The starting design was an antibody Fv set against a largely helical face of an Hpt domain-containing protein from Polaribacter. All structures and outcomes here came from computation, with interfaces judged by a score rather than by experiment.

Target: MITEQPNFTVIDKMSGGSSDVRVLILEVIKEEFPEEQKEYFYQLEQKNYKKLQEIVHKIKHKISTLGLEESYVIANNYEKNLRKESLELATDFKDILTIIENFVKKIS

Starting design: VH: EVQLVESGGGLVQPGGSLRLSCAASGFKFRTTFIHWVRQAPGKGLEWVAYILPVRLHQYYADSVKGRFTISADTSKNTAYLQMNSLRAEDTAVYYCARMIFQWLPGDGNGIIIDYWGQGTLVTVSS VL: DIQMTQSPSSLSASVGDRVTITCRASQSISYFLAWYQQKPGKAPKLLIYSADNLASGVPSRFSGSRSGTDFTLTISSLQPEDFATYYCQQNQTGPVTFGQGTKVEIK

Here is the predicted structure of the unmutated complex.
Amino acid sequence: MITEQPNFTVIDKMSGGSSDVRVLILEVIKEEFPEEQKEYFYQLEQKNYKKLQEIVHKIKHKISTLGLEESYVIANNYEKNLRKESLELATDFKDILTIIENFVKKIS
Amino acid sequence: EVQLVESGGGLVQPGGSLRLSCAASGFKFRTTFIHWVRQAPGKGLEWVAYILPVRLHQYYADSVKGRFTISADTSKNTAYLQMNSLRAEDTAVYYCARMIFQWLPGDGNGIIIDYWGQGTLVTVSS
Amino acid sequence: DIQMTQSPSSLSASVGDRVTITCRASQSISYFLAWYQQKPGKAPKLLIYSADNLASGVPSRFSGSRSGTDFTLTISSLQPEDFATYYCQQNQTGPVTFGQGTKVEIK
């Protein structure tokens, strides 16, 4: 069970303390993540492992950026499983997507 | 393909007004900062203002505060610079440019102004 | 406001020369520095972003480096198409600021 929650530690480091850069990073996440999540579930249904790897890789960057260290390890291992055409950790990854979805809704 | 097309430049008397347009295509306008940067004849580049269209979050150089207003219409993918109380020192080519956030392969991130329009000339003269 | 001091203001060089242009920030800007090339009558074109990352389509003879608050643009072997004015630009904080420019002329 994943209880980790997003935080701004990484974003504030990336922004160098700039509020405008922080806004830019958050707006990019808010704009990109819903489409990435939608595409992930579509490609999961299609069992397109190559596209799944690409999407998980993009979401992994957002996981890291949101300070989700434990979730990043899970996502990284899930990406490796997808290279072997394995869906091991897919349920855990789905839980991570829900955490991010809720955060994106909260900051919208 | 990315396009930014400025329009609305021209000759205006001191104290007059002009409205510049920056028509954008080929990228997600709502989540991209749009900058106005100007260049007086024979001079360097001077930043003027930016806007983030989705939030209408804007910021201005001190030299234009209170006289210029940046705005955006996301339904038309167009940013605007309303220039009032124009002065001779506002004579310049005005460029619009986009600022994007680019994910890098490692831990680094790119925050870059990567594309510029061709500019529109504003001349403020008696 | 962060001041960007660019040097030299101009230089003359021959094709094949190694050219170095320096930009100094008045305070730390981390890696948030870009380099632009501008030819007469044209819009600026991005060369280098985040201090040392080459923009798409830019020849490998261009490179950037950082040492503290000092940033360097290097052209390893100057070509005829490289005669232009070069600007550095910080974008860590608003307002965005540019260096004064360096004009590179053919000797």

Residues are numbered sequentially along each chain, not by an antibody scheme. Heavy-chain CDR-H3 covered a hydrophobic patch including target Met14, Val21, Leu24, Ile25 and Val28, while CDR-H1 and CDR-H2 met the acidic Asp20, Glu27 and Glu31. The light chain touched target Met14 and Ser18. Each candidate was made from, and compared with, the best design so far, called the incumbent.

## Candidate 1: heavy-chain 101

Heavy-chain Phe101→Val, in CDR-H3, was superior by the score and became the incumbent. Valine gave up the ring's contact with target Met14 but kept Leu24, Ile25 and Val28. Heavy-chain Phe33 and Leu52 gained packing, and Arg30 formed a salt bridge with target Glu27, so the smaller side chain may have let its neighbours settle closer.

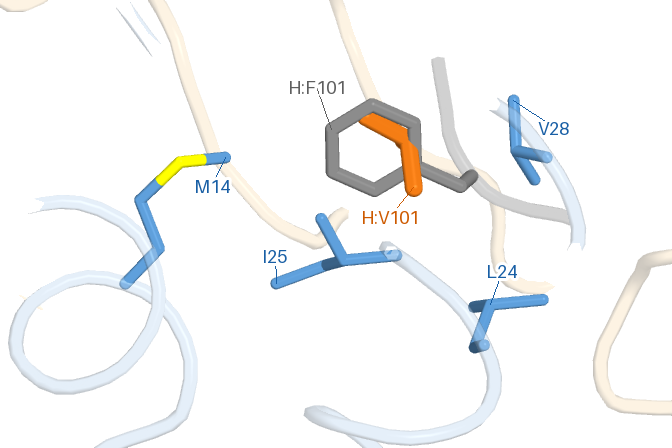
Heavy-chain Phe101→Val beside target Met14, Leu24, Ile25 and Val28, with the old side chain gray, the new one orange and target residues blue. Each close-up shows one of several predicted models, with close polar atoms joined by dashes; a bond that most other predictions lack is treated as absent in the text.

## Candidate 2: heavy-chain 50 and 54

Pairing heavy-chain Tyr50→Asn with Val54→Arg in CDR-H2 gave an inferior score. Arg54 replaced packing on target Glu27 with salt bridges to Glu27 and Glu31, while Asn50 kept the hydrogen bond to Asp20 without tyrosine's packing. The neighbouring contacts gained in candidate 1 disappeared, though neither mutation could be blamed individually.

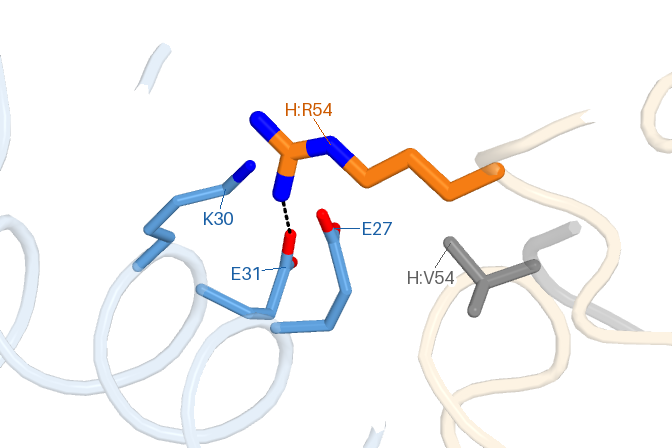
Heavy-chain Val54→Arg with target Glu27, Lys30 and Glu31.

## Candidate 3: heavy-chain 111

Heavy-chain Ile111→Tyr was far inferior by the score. Isoleucine had rested against target Val21 and Ile25, and with tyrosine the complex could not be modelled reliably. A long ring with a polar tip probably fitted that hydrophobic spot poorly.

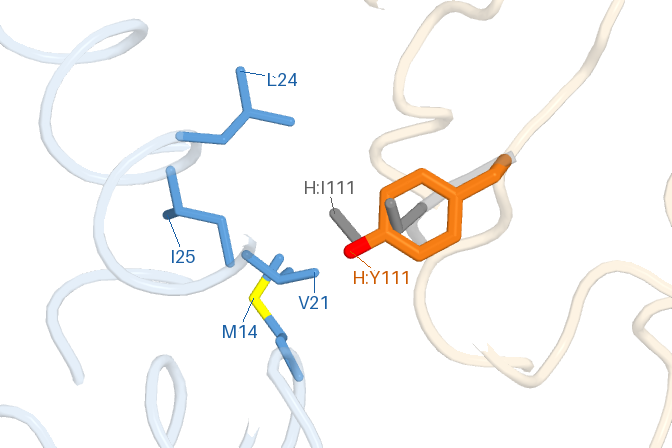
Heavy-chain Ile111→Tyr near target Met14, Val21, Leu24 and Ile25.

## Candidate 4: heavy-chain 32

The score also rated heavy-chain Thr32→Asp, in CDR-H1, far inferior, and no dependable arrangement emerged. Threonine had only grazed target Leu24, so lost contact explained little. A negative charge may have been unwelcome beside a leucine on an otherwise acidic helix.

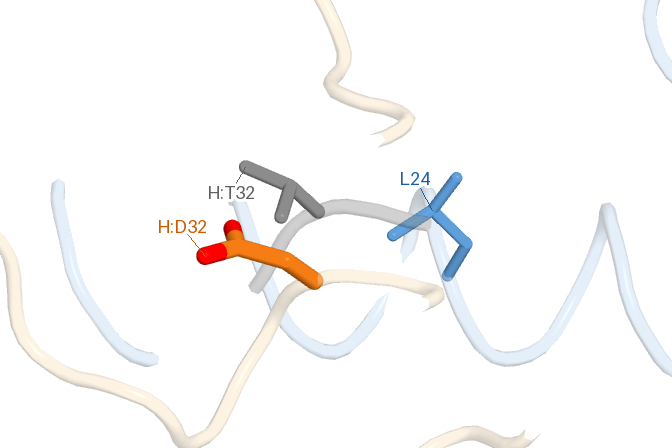
Heavy-chain Thr32→Asp beside target Leu24.

## Candidate 5: heavy-chain 32

Heavy-chain Thr32→Met scored about level with the incumbent and was not kept. Methionine brushed target Leu24 just as threonine had. Tolerance of this longer, neutral residue suggested that aspartate's problem had been charge rather than size.

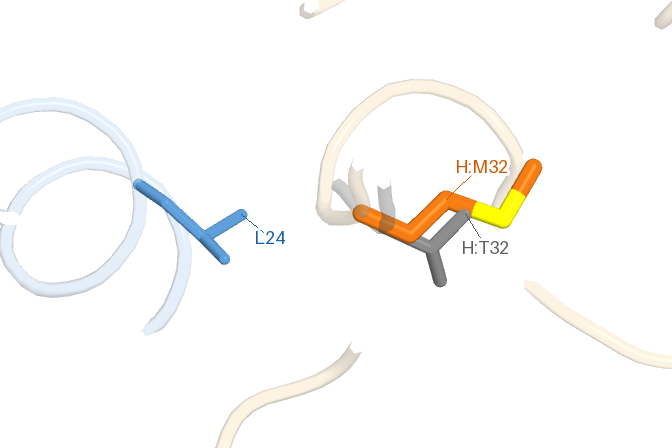
Heavy-chain Thr32→Met beside target Leu24.

## Candidate 6: heavy-chain 33 and light-chain 32

Heavy-chain Phe33→Arg with light-chain Phe32→Tyr left the score essentially unchanged, so the incumbent stayed. Arg33 retained target Leu24 but traded packing on Asp20 and Val21 for a hydrogen bond to the Asp20 backbone. Tyr32 kept target Met14, hydrogen-bonded to its backbone and reached Lys13. Gains and losses may have cancelled.

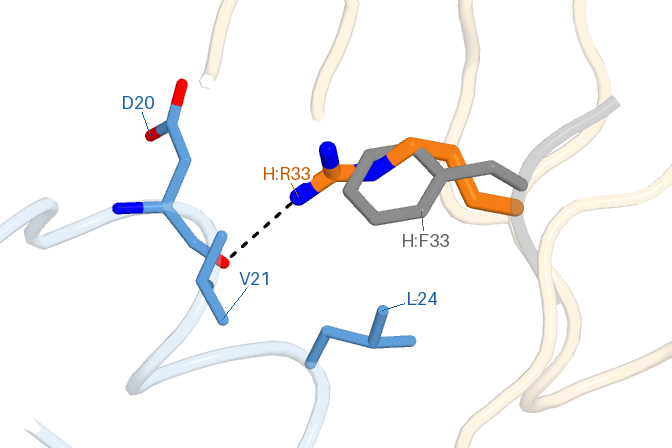
Heavy-chain Phe33→Arg with target Asp20, Val21 and Leu24.

## Candidate 7: heavy-chain 101

With heavy-chain Val101→Ile, the design was far inferior by the score. Valine's packing on target Leu24, Ile25 and Val28 gave way to an uncertain placement of the antibody. Size alone could not explain this, since the larger phenylalanine had been accommodated.

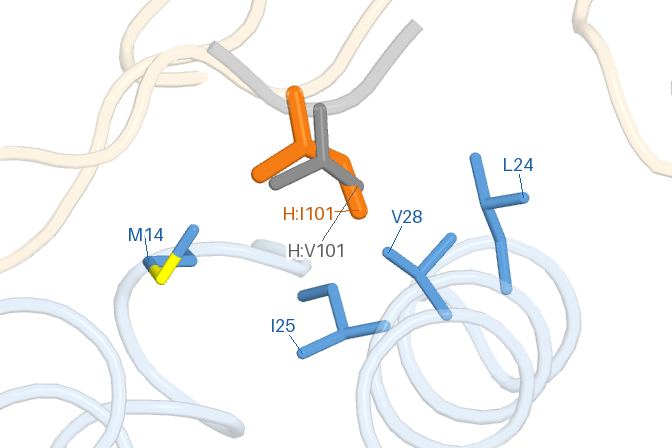
Heavy-chain Val101→Ile near target Met14, Leu24, Ile25 and Val28.

## Candidate 8: heavy-chain 103

Heavy-chain Trp103→Tyr produced a far inferior score and no trustworthy model of the complex. Tryptophan had spanned target Val28, Ile29, His61, Lys62 and Thr65 while hydrogen-bonding to Glu32. Tyrosine, though aromatic, presumably could not reproduce both the broad surface and the donor position of an indole.

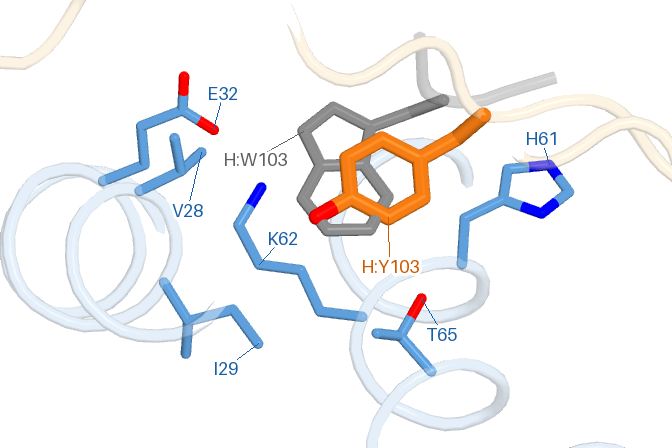
Heavy-chain Trp103→Tyr among target Val28, Ile29, Glu32, His61, Lys62 and Thr65.

## Candidate 9: heavy-chain 106 and 108

Together, heavy-chain Gly106→Ser and Gly108→Leu were superior by the score and were carried forward. Neither glycine had held the target steadily, nor did Leu108, and Ser106 merely skimmed target Ser64. Light-chain Phe32 picked up target Lys13. These contacts explained little, although replacing flexible glycines may have steadied CDR-H3.

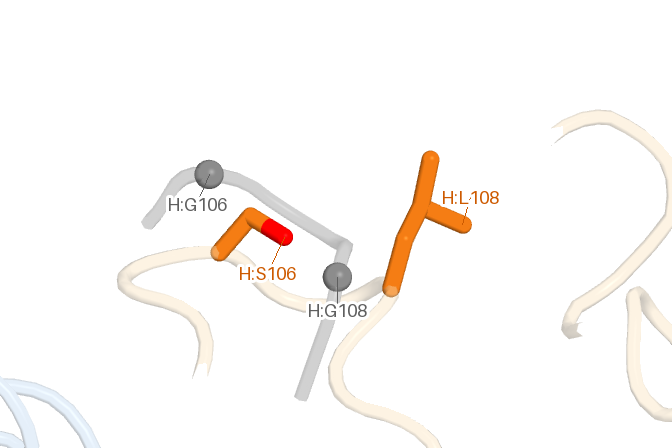
Heavy-chain Gly106→Ser and Gly108→Leu, with the old binder laid onto the new pose and no target residue near enough to draw.

## Candidate 10: heavy-chain 105

The score found heavy-chain Pro105→Asp inferior. Proline had packed against target His61, whereas aspartate hydrogen-bonded to target His57, and contacts shifted across CDR-H1 and CDR-H2. The new bond may not have repaid the loss of proline's packing and backbone restraint.

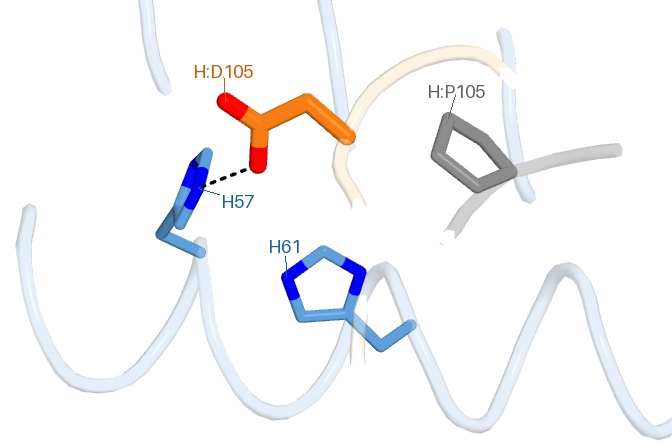
Heavy-chain Pro105→Asp with target His57 and His61, the old binder laid onto the new pose.

## Candidate 11: light-chain 30 and 92

Light-chain Ser30→Asp with Gln92→Tyr earned a superior score and made a new incumbent. Position 30, in CDR-L1, had no lasting target contact either way. In CDR-L3, glutamine had packed on target Gly16, while tyrosine covered both Gly16 and Gly17 and made a backbone-to-backbone hydrogen bond with Gly17. Glycines leave backbone exposed for a flat ring to lie against, a plausible benefit, though Tyr92 was never tested alone.

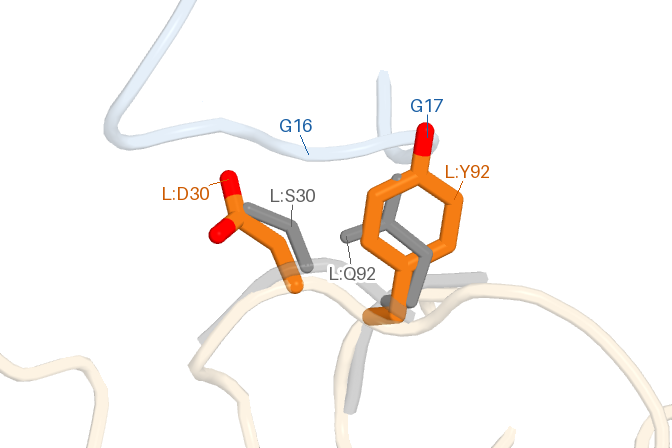
Light-chain Gln92→Tyr and Ser30→Asp with target Gly16 and Gly17.

## Candidate 12: light-chain 32

Light-chain Phe32→Ile was inferior by the score. The ring had lain across target Met14, Ser15 and Gly16, but isoleucine made only glancing contact with Lys13 and Met14. Light-chain Tyr92 also lost its hold on target Gly17, suggesting that the two rings worked together.

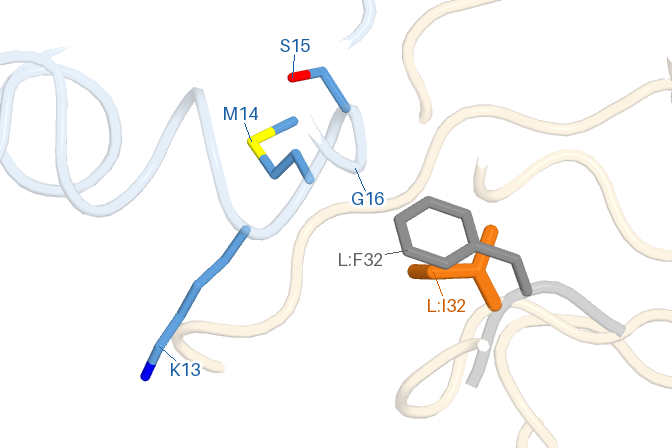
Light-chain Phe32→Ile near target Lys13, Met14, Ser15 and Gly16.

## Candidate 13: heavy-chain 57

Heavy-chain His57→Asn, in CDR-H2, proved superior by the score and was retained. Both residues packed on and hydrogen-bonded to target Asp20, while heavy-chain Leu52 lost contact with target Asp20 and Trp103 with target Ile29. An amide is a good donor to a carboxylate, but the contacts did not account for the gain.

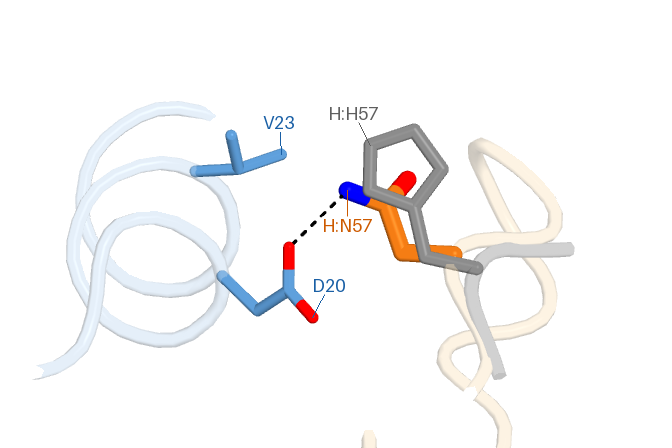
Heavy-chain His57→Asn with target Asp20 and Val23.

## Candidate 14: heavy-chain 103

For heavy-chain Trp103→Asp, the score was far inferior. Tryptophan's broad packing and its bond to target Glu32 shrank to a faint touch on His61, and heavy-chain Lys28 and Thr31 lost contacts with target Glu31. Aspartate was likely too small for the site and repelled by Glu32.

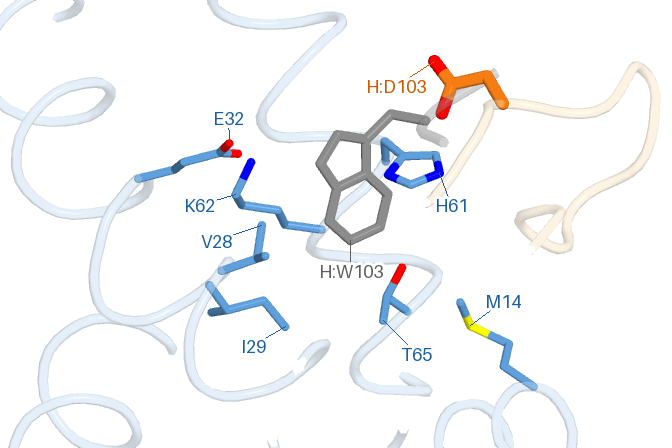
Heavy-chain Trp103→Asp with target Val28, Glu32, His61, Lys62, Thr65 and nearby residues.

## Candidate 15: heavy-chain 33

Heavy-chain Phe33→Ile, in CDR-H1, came out superior by the score and took over as incumbent. Isoleucine kept target Leu24 and relinquished Asp20 and Val21. Lost contacts could not themselves explain the improvement, though a compact side chain may have sat more comfortably against the leucine.

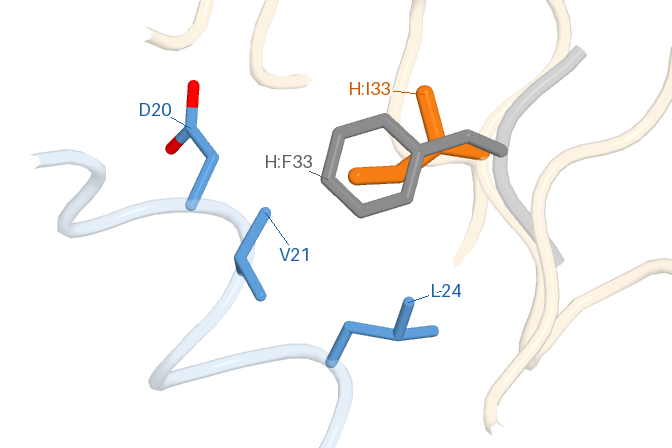
Heavy-chain Phe33→Ile with target Asp20, Val21 and Leu24.

## Candidate 16: heavy-chain 101 and light-chain 32

Combining heavy-chain Val101→Ile with light-chain Phe32→Trp yielded an inferior score. This time Ile101 could be placed, on target Ile25 and Val28, but it missed Leu24. Trp32 held target Met14 without phenylalanine's reach to Ser15 and Gly16. Either loss could have mattered.

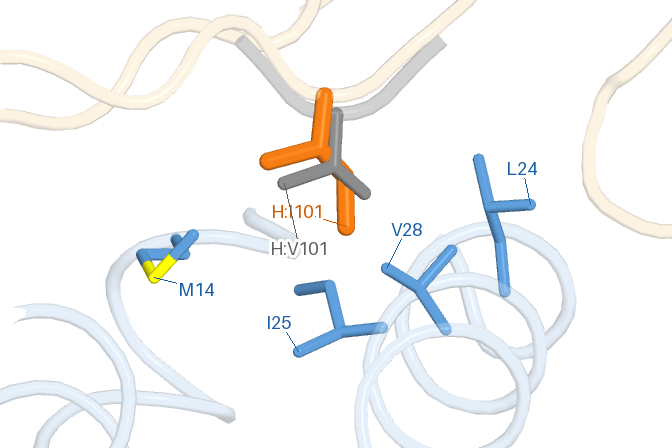
Heavy-chain Val101→Ile near target Met14, Leu24, Ile25 and Val28.

## The final design

Candidate 15 was the best overall, far superior to the start by the score and with a confidently predicted interface. It carried heavy-chain Phe33→Ile, His57→Asn, Phe101→Val, Gly106→Ser and Gly108→Leu, plus light-chain Ser30→Asp and Gln92→Tyr.

Final design: VH: EVQLVESGGGLVQPGGSLRLSCAASGFKFRTTIIHWVRQAPGKGLEWVAYILPVRLNQYYADSVKGRFTISADTSKNTAYLQMNSLRAEDTAVYYCARMIVQWLPSDLNGIIIDYWGQGTLVTVSS VL: DIQMTQSPSSLSASVGDRVTITCRASQSIDYFLAWYQQKPGKAPKLLIYSADNLASGVPSRFSGSRSGTDFTLTISSLQPEDFATYYCQQNYTGPVTFGQGTKVEIK

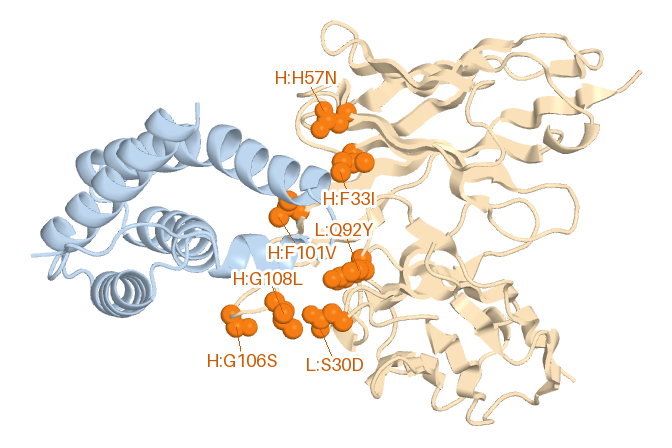
The whole final complex, with the target pale blue, the binder pale orange and side chains that differ from the start as orange spheres.

The predictions favored compact hydrophobic side chains over target Val21, Leu24, Ile25 and Val28, supplied by heavy-chain Ile33, Val101 and Ile111. Beside them, they favored tryptophan at heavy-chain 103, reaching toward target His61 and donating to Glu32. At the target's Met14–Gly17 stretch, the preferred design placed aromatic rings at light-chain 32 and 92. Its heavy-chain Tyr50 and Asn57 served as neutral donors to target Asp20, while Lys28, Arg30 and Arg55 paired with target Glu35, Glu31 and Glu27, respectively.

The predictions disfavored aspartate at heavy-chain 32, 103 and 105, tyrosine at 103 and 111, isoleucine at 101, and isoleucine at light-chain 32. Extra polar bonds did not pay in candidates that gave up packing to make them.